Mutations in a minibinder against a Dokdonella DUF6916 domain-containing protein

Target, the DUF6916 domain-containing protein: MTASMRHEDFAALAGRPCRLIAQPEDGGGERAGVLSDVEERRERQGYEQFALLFRADGAPQQGLYDVVFDGEPVRQIFLVPIGIEGGQVVYEACFNRAIGAA

Starting binder, 83 residues: MKELENKIREIVEEYAKKNGYKLKIVPAENGIIYRAGKLDYDEEGNEIADIYFYPYDDKIHYSIYKKSKETGKYFVERGTIEL

This is the structural model for those sequences.
Amino acid sequence: MTASMRHEDFAALAGRPCRLIAQPEDGGGERAGVLSDVEERRERQGYEQFALLFRADGAPQQGLYDVVFDGEPVRQIFLVPIGIEGGQVVYEACFNRAIGAA
Amino acid sequence: MKELENKIREIVEEYAKKNGYKLKIVPAENGIIYRAGKLDYDEEGNEIADIYFYPYDDKIHYSIYKKSKETGKYFVERGTIEL
Repeated sequence: MTASMRHEDFAALAGRPCRLIAQPEDGGGERAGVLSDVEERRERQGYEQFALLFRADGAPQQGLYDVVFDGEPVRQIFLVPIGIEGGQVVYEACFNRAIGAA
Repeated sequence: MKELENKIREIVEEYAKKNGYKLKIVPAENGIIYRAGKLDYDEEGNEIADIYFYPYDDKIHYSIYKKSKETGKYFVERGTIEL
């Protein structure tokens, strides 16, 4: 397993297309998506917090996704559909990770 | 750092026990995900397919993934639990 991506790594990927591949237990399927927004990082009580927004076609589907950017290791990110804008589902990935934990 | 995580776990586990949910702990890039999938039905007959718990700011947020009885389409209901 590779090291966790830092907030700055996601910030560098903002605006880039990606593949969103739902886990089989969540219904499966692949969607073409875009990392549309990276929220400013905050620290709260020993945790770092920020959200990512993805946009993708298809029906809204909550679950764990393999998220694939060209040239990057595959990452498993839990996505929650929070709305539909311009015919695309907006997914939110809320990050809440202990600072200094592996 | 562990104190907050333990408190969150206790709250989520108690909520799951009270409502009869089977709680899963899923490691992900986002952190530790507390989810309860394949639930029963709500009072309106909508399928409760998944519940996702996550700490954010000073609260526990949750998202309930549902399938509408009337339309057959999925939707999300959100809420919070005080820490």

The site lay across the target's strands and adjoining loops. Its hydrophobic middle, including F78, V80 and C94, was bordered by acidic D26, polar Q62 and basic R42, R75 and R97. The binder met it mainly with strands and loops. All structures and binding outcomes here were predicted, not measured. Each trial was compared with the baseline, the best design up to that point.

Trial 1, E29P, reduced predicted binding. The binder's loop glutamate had formed salt bridges with target R75 and R97 and a backbone hydrogen bond with target Q76. Proline has neither a charge nor a backbone NH, and losing these interactions probably explains the decline.

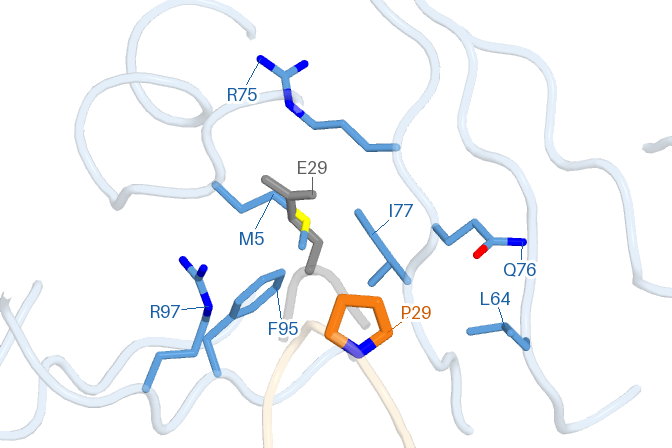
E29P near target R75, Q76 and R97, with the old side chain gray, the new one orange and target residues blue. Each close-up shows one of several predicted models, with close polar atoms joined by dashes; the description keeps to bonds found in a majority of the models.

In trial 2, M1V+G31Y, computed binding went down. Both loop residues had been marginal to the interface, M1 near target Y47 and G31 near target N96 and R97. The variant could not be placed reliably, so its contacts offer no explanation.

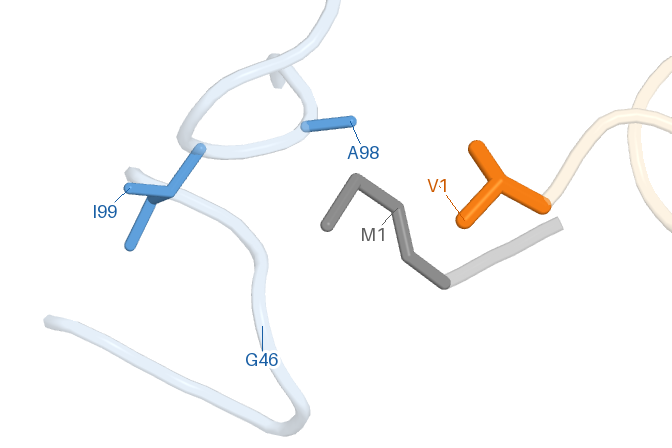
M1V with target G46, A98 and I99.

Trial 3, D50T, was predicted to strengthen binding greatly. The aspartate on binder strand 4 had sat close to target D26, whereas neutral threonine hydrogen-bonded to target Q62. Exchanging repulsion for a hydrogen bond likely drove the gain. Binder V26 also gained contact with target L64, and binder R35 with the backbone of target E25. This design became the baseline.

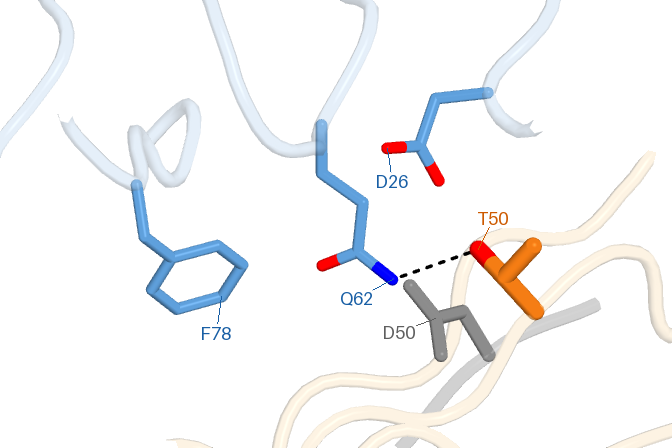
D50T with target D26, Q62 and F78.

Trial 4, Y52K+D57W, was expected to reduce affinity sharply. On binder strand 4, lysine paired with target D26 but gave up the tyrosine's packing against target Q62, G63 and F78. In the following loop, tryptophan lay against target F50 and C94, replacing salt bridges to target R42 and R44. The binder also shifted, and either mutation could have been responsible.

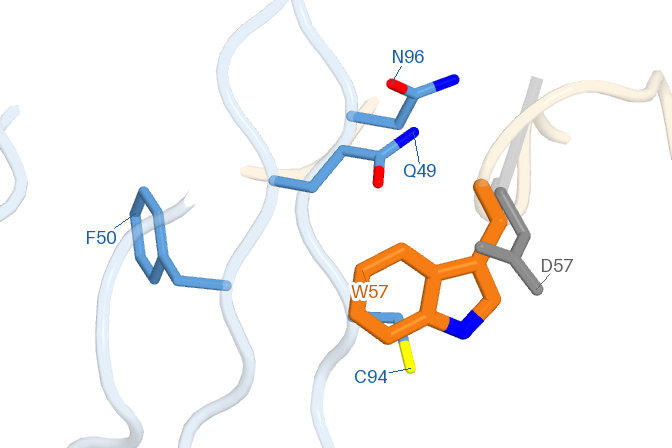
D57W with target Q49, F50, C94 and N96, the old binder overlaid on the new pose.

With R35K in trial 5, predicted binding was reduced. Lysine on binder strand 2 kept the salt bridge to target D26 but lost the hydrogen bond to the target E25 backbone. Arginine's broader, branched tip seems better suited to serving both partners.

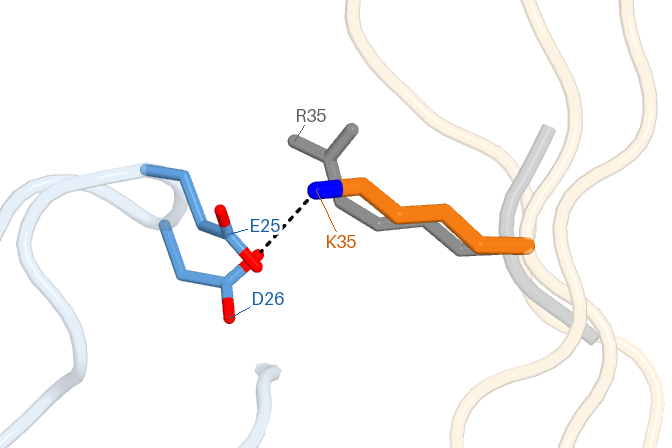
R35K beside target E25 and D26.

Trial 6, Y41K, left predicted binding essentially unchanged. Neither side chain at this position on binder strand 3 made lasting contact with the target, and the mutation was not kept.

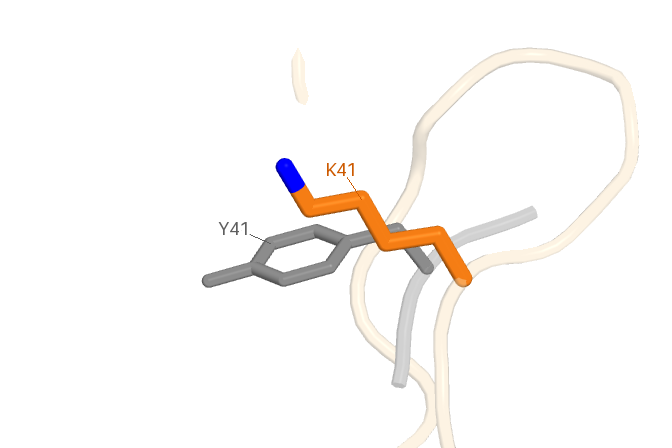
Y41K, with no target residue near enough to draw.

Computed binding fell steeply in trial 7, N30M+Y52M. Binder N30 had hydrogen-bonded from its loop to the backbone of target F78 and C94, and binder Y52 to target D26. Methionine cannot reproduce those side-chain bonds, a plausible cause, although the variant's placement was uncertain and the two effects could not be separated.

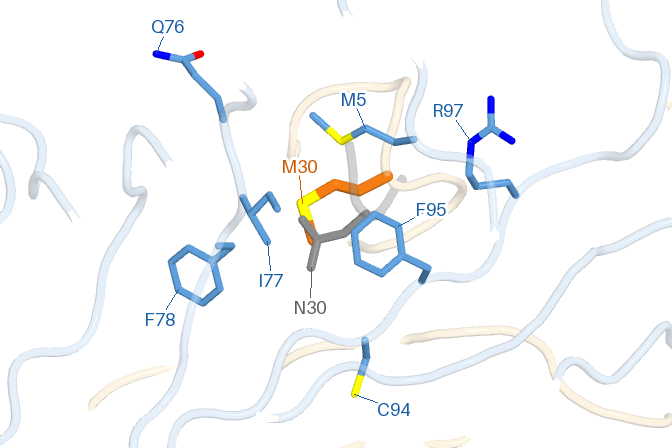
N30M among target I77, F78, C94 and F95.

Trial 8, E29R, was predicted to weaken binding greatly. Arginine preserved the backbone hydrogen bonds to target Q76 and R97, but lost the salt bridges and put a positive charge beside R97. Together with E29P, this suggests that the basic patch favors an acidic side chain.

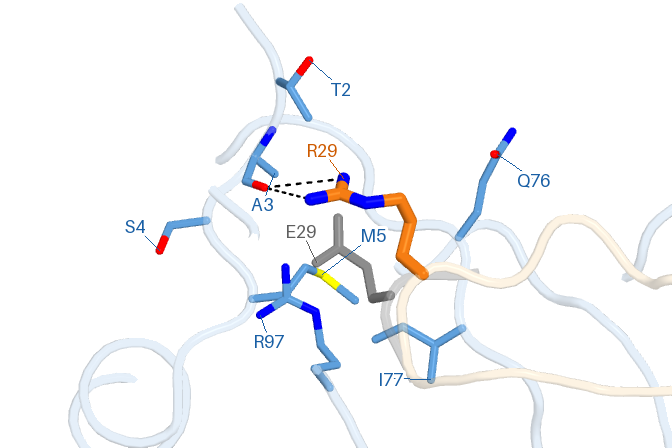
E29R with target A3, M5, Q76 and R97.

In trial 9, V26L+N30L, predicted binding was much reduced. V26 on binder strand 1 had rested against target L64, while binder N30 had bonded to the target backbone. Leucine adds bulk at the first position and removes the polar amide at the second. No dependable pose emerged to show which mattered.

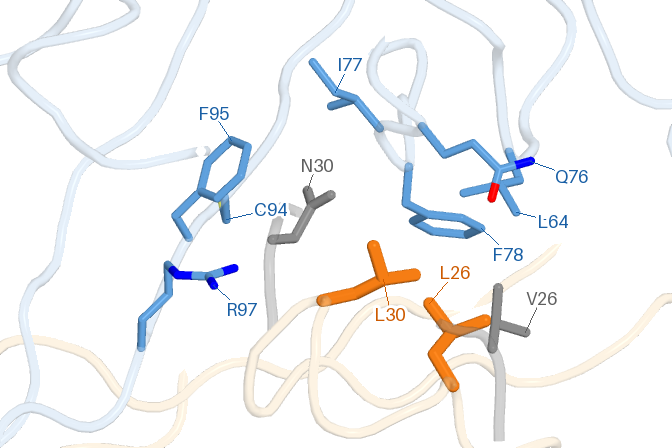
V26L+N30L with target L64, F78, C94 and F95.

Trial 10, Y52R+D57E, sent computed binding far down. Arginine removed the binder ring that had covered target F78, and glutamate lengthened the acid that had paired with target R42 and R44. Either might have spoiled the fit, but the modelled complex was too uncertain to tell.

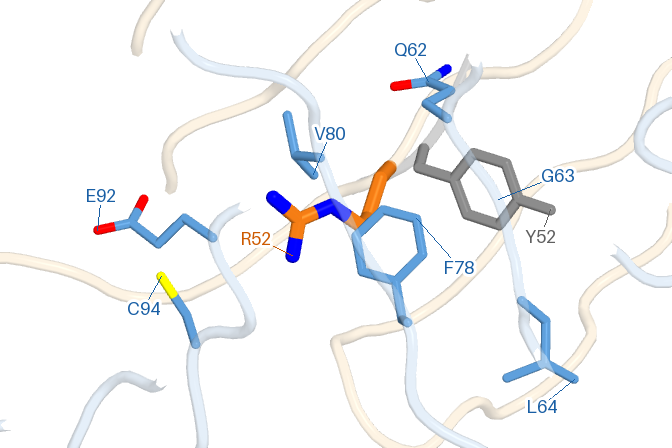
Y52R overlaid on the earlier design's pose, with target Q62, G63 and F78.

Trial 11, V26A+Y74D, was expected to reduce affinity substantially. Alanine scarcely reached target L64, where valine had packed. On binder strand 6, Y74 had only grazed target P60, and aspartate found no stable partner. Binder T50 also lost its bond to target Q62. Poorer hydrophobic packing may have contributed, though neither mutation was tried alone.

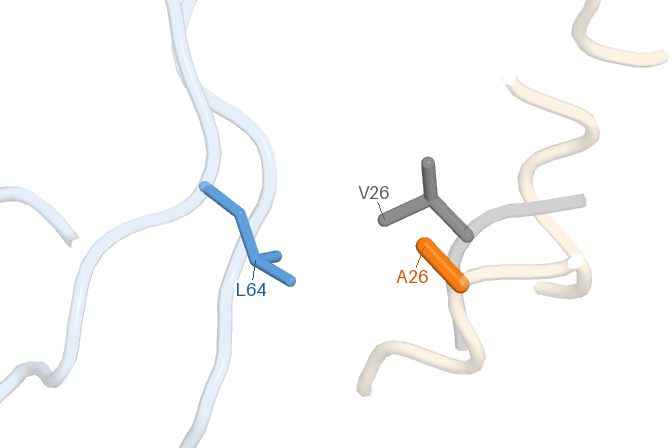
V26A beside target L64.

With D57I in trial 12, computed binding dropped markedly. Isoleucine lay against target Q49 but could not replace the salt bridges to target R42 and R44, and binder E5 lost its hydrogen bond to target Y47. A hydrophobic side chain appears ill suited to this charged edge.

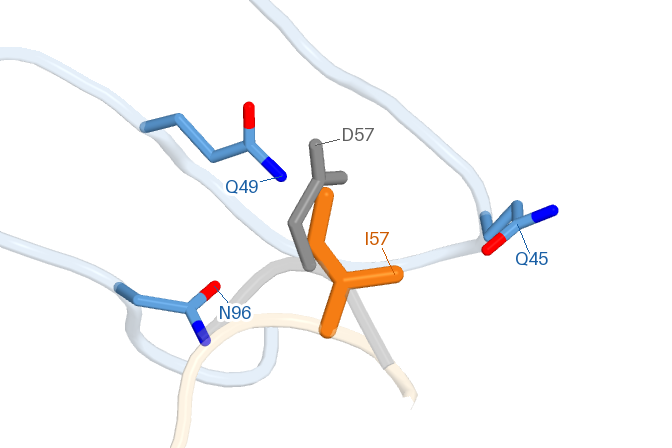
D57I with target Q45, Q49 and N96, the old binder overlaid on the new pose.

Trial 13, E29P+D57E, greatly reduced predicted binding. Proline again lost the salt bridges to target R75 and R97, while glutamate made only glancing contact with target R42 and Q49. Binder R35 also let go of target D26. Retaining the charge at binder position 57 did not retain its salt bridges here, but its share of the decline is unknown.

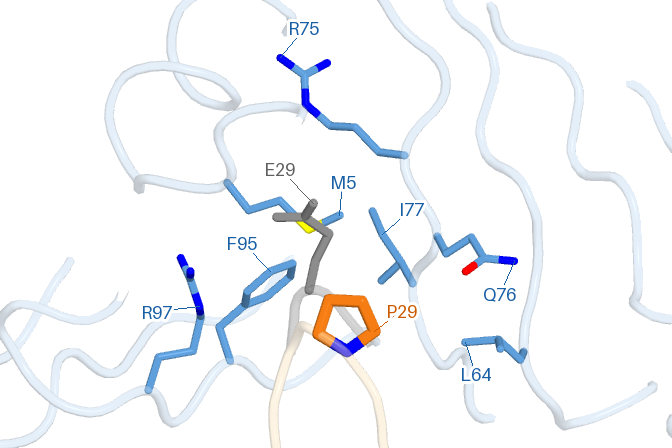
E29P with target M5, R75, Q76 and R97.

Trial 14, S63H, was predicted to weaken binding severely. The serine on binder strand 5 had hydrogen-bonded to target Q62 and touched target V80. Histidine merely brushed target C94, and binder T50 lost its own bond to Q62. The ring was probably too large for this spot.

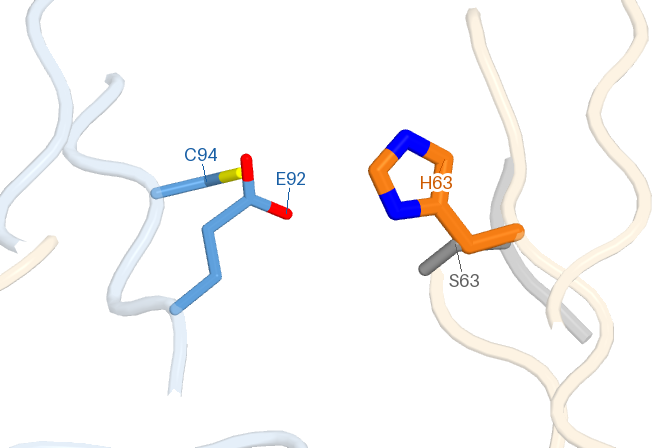
S63H with target E92 and C94, the old binder overlaid on the new pose.

In trial 15, Y65Q+Y74E, computed binding went up. Glutamine on binder strand 5 kept the tyrosine's hydrogen bond to the target P60 backbone and added one to the target Q62 backbone, while giving up packing against target Q61. Binder position 74 still hardly touched P60. The added bond may have helped, but neither mutation was isolated. Both joined the baseline.

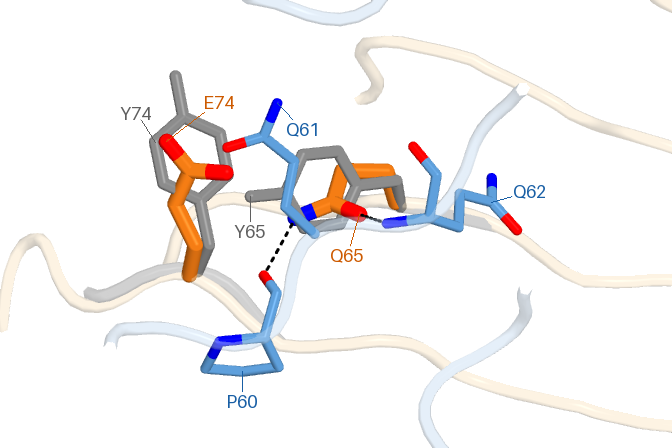
Y65Q+Y74E along target P60, Q61 and Q62.

Trial 16, A28P, was expected to reduce affinity. Proline in the binder loop pressed against target L64 and Q76, which alanine had only skimmed, so the contacts do not explain the decline. It may have constrained the backbone leading into binder E29 and N30.

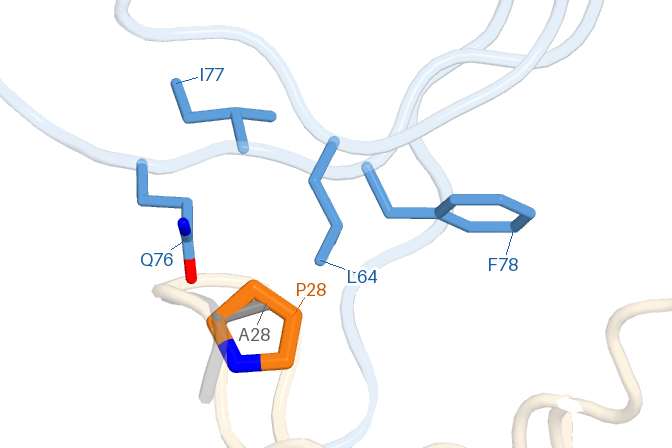
A28P with target L64, Q76, I77 and F78.

The best design carried D50T+Y65Q+Y74E, with predicted binding much improved over the start: MKELENKIREIVEEYAKKNGYKLKIVPAENGIIYRAGKLDYDEEGNEIATIYFYPYDDKIHYSIQKKSKETGKEFVERGTIEL

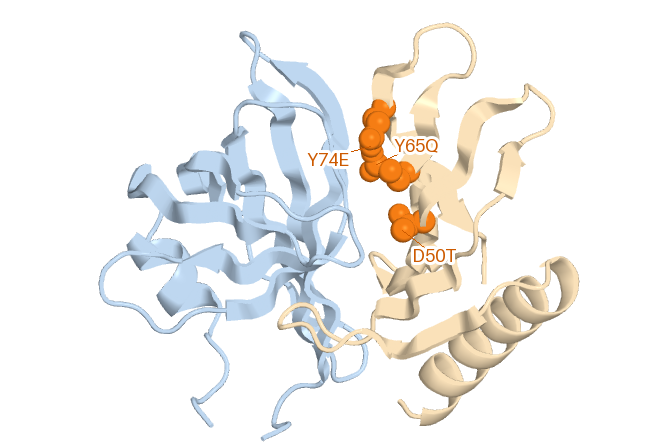
The whole final complex, with the target pale blue, the binder pale orange and side chains that differ from the start as orange spheres.

Against this target, the predictions favor a binder that matches the charges around the site. That means glutamate at binder position 29 for target R75 and R97, and arginine at 35 for target E25 and D26. Aspartate was preferred at binder position 57, although in the final model it kept only its backbone bond to target Q49, with binder D58 pairing with target R44.

Around target Q62, the predictions favor neutral hydrogen-bonding side chains: binder T50, a small S63 and, on the evidence of a paired mutation, Q65. Paired mutations also tentatively support keeping binder N30 for the target backbone, an aromatic Y52 over target F78, and V26 against target L64. They argue against an acid at binder position 50, a positive charge at 29, proline at 28 or 29, a hydrophobic residue at 57 and bulk at 63.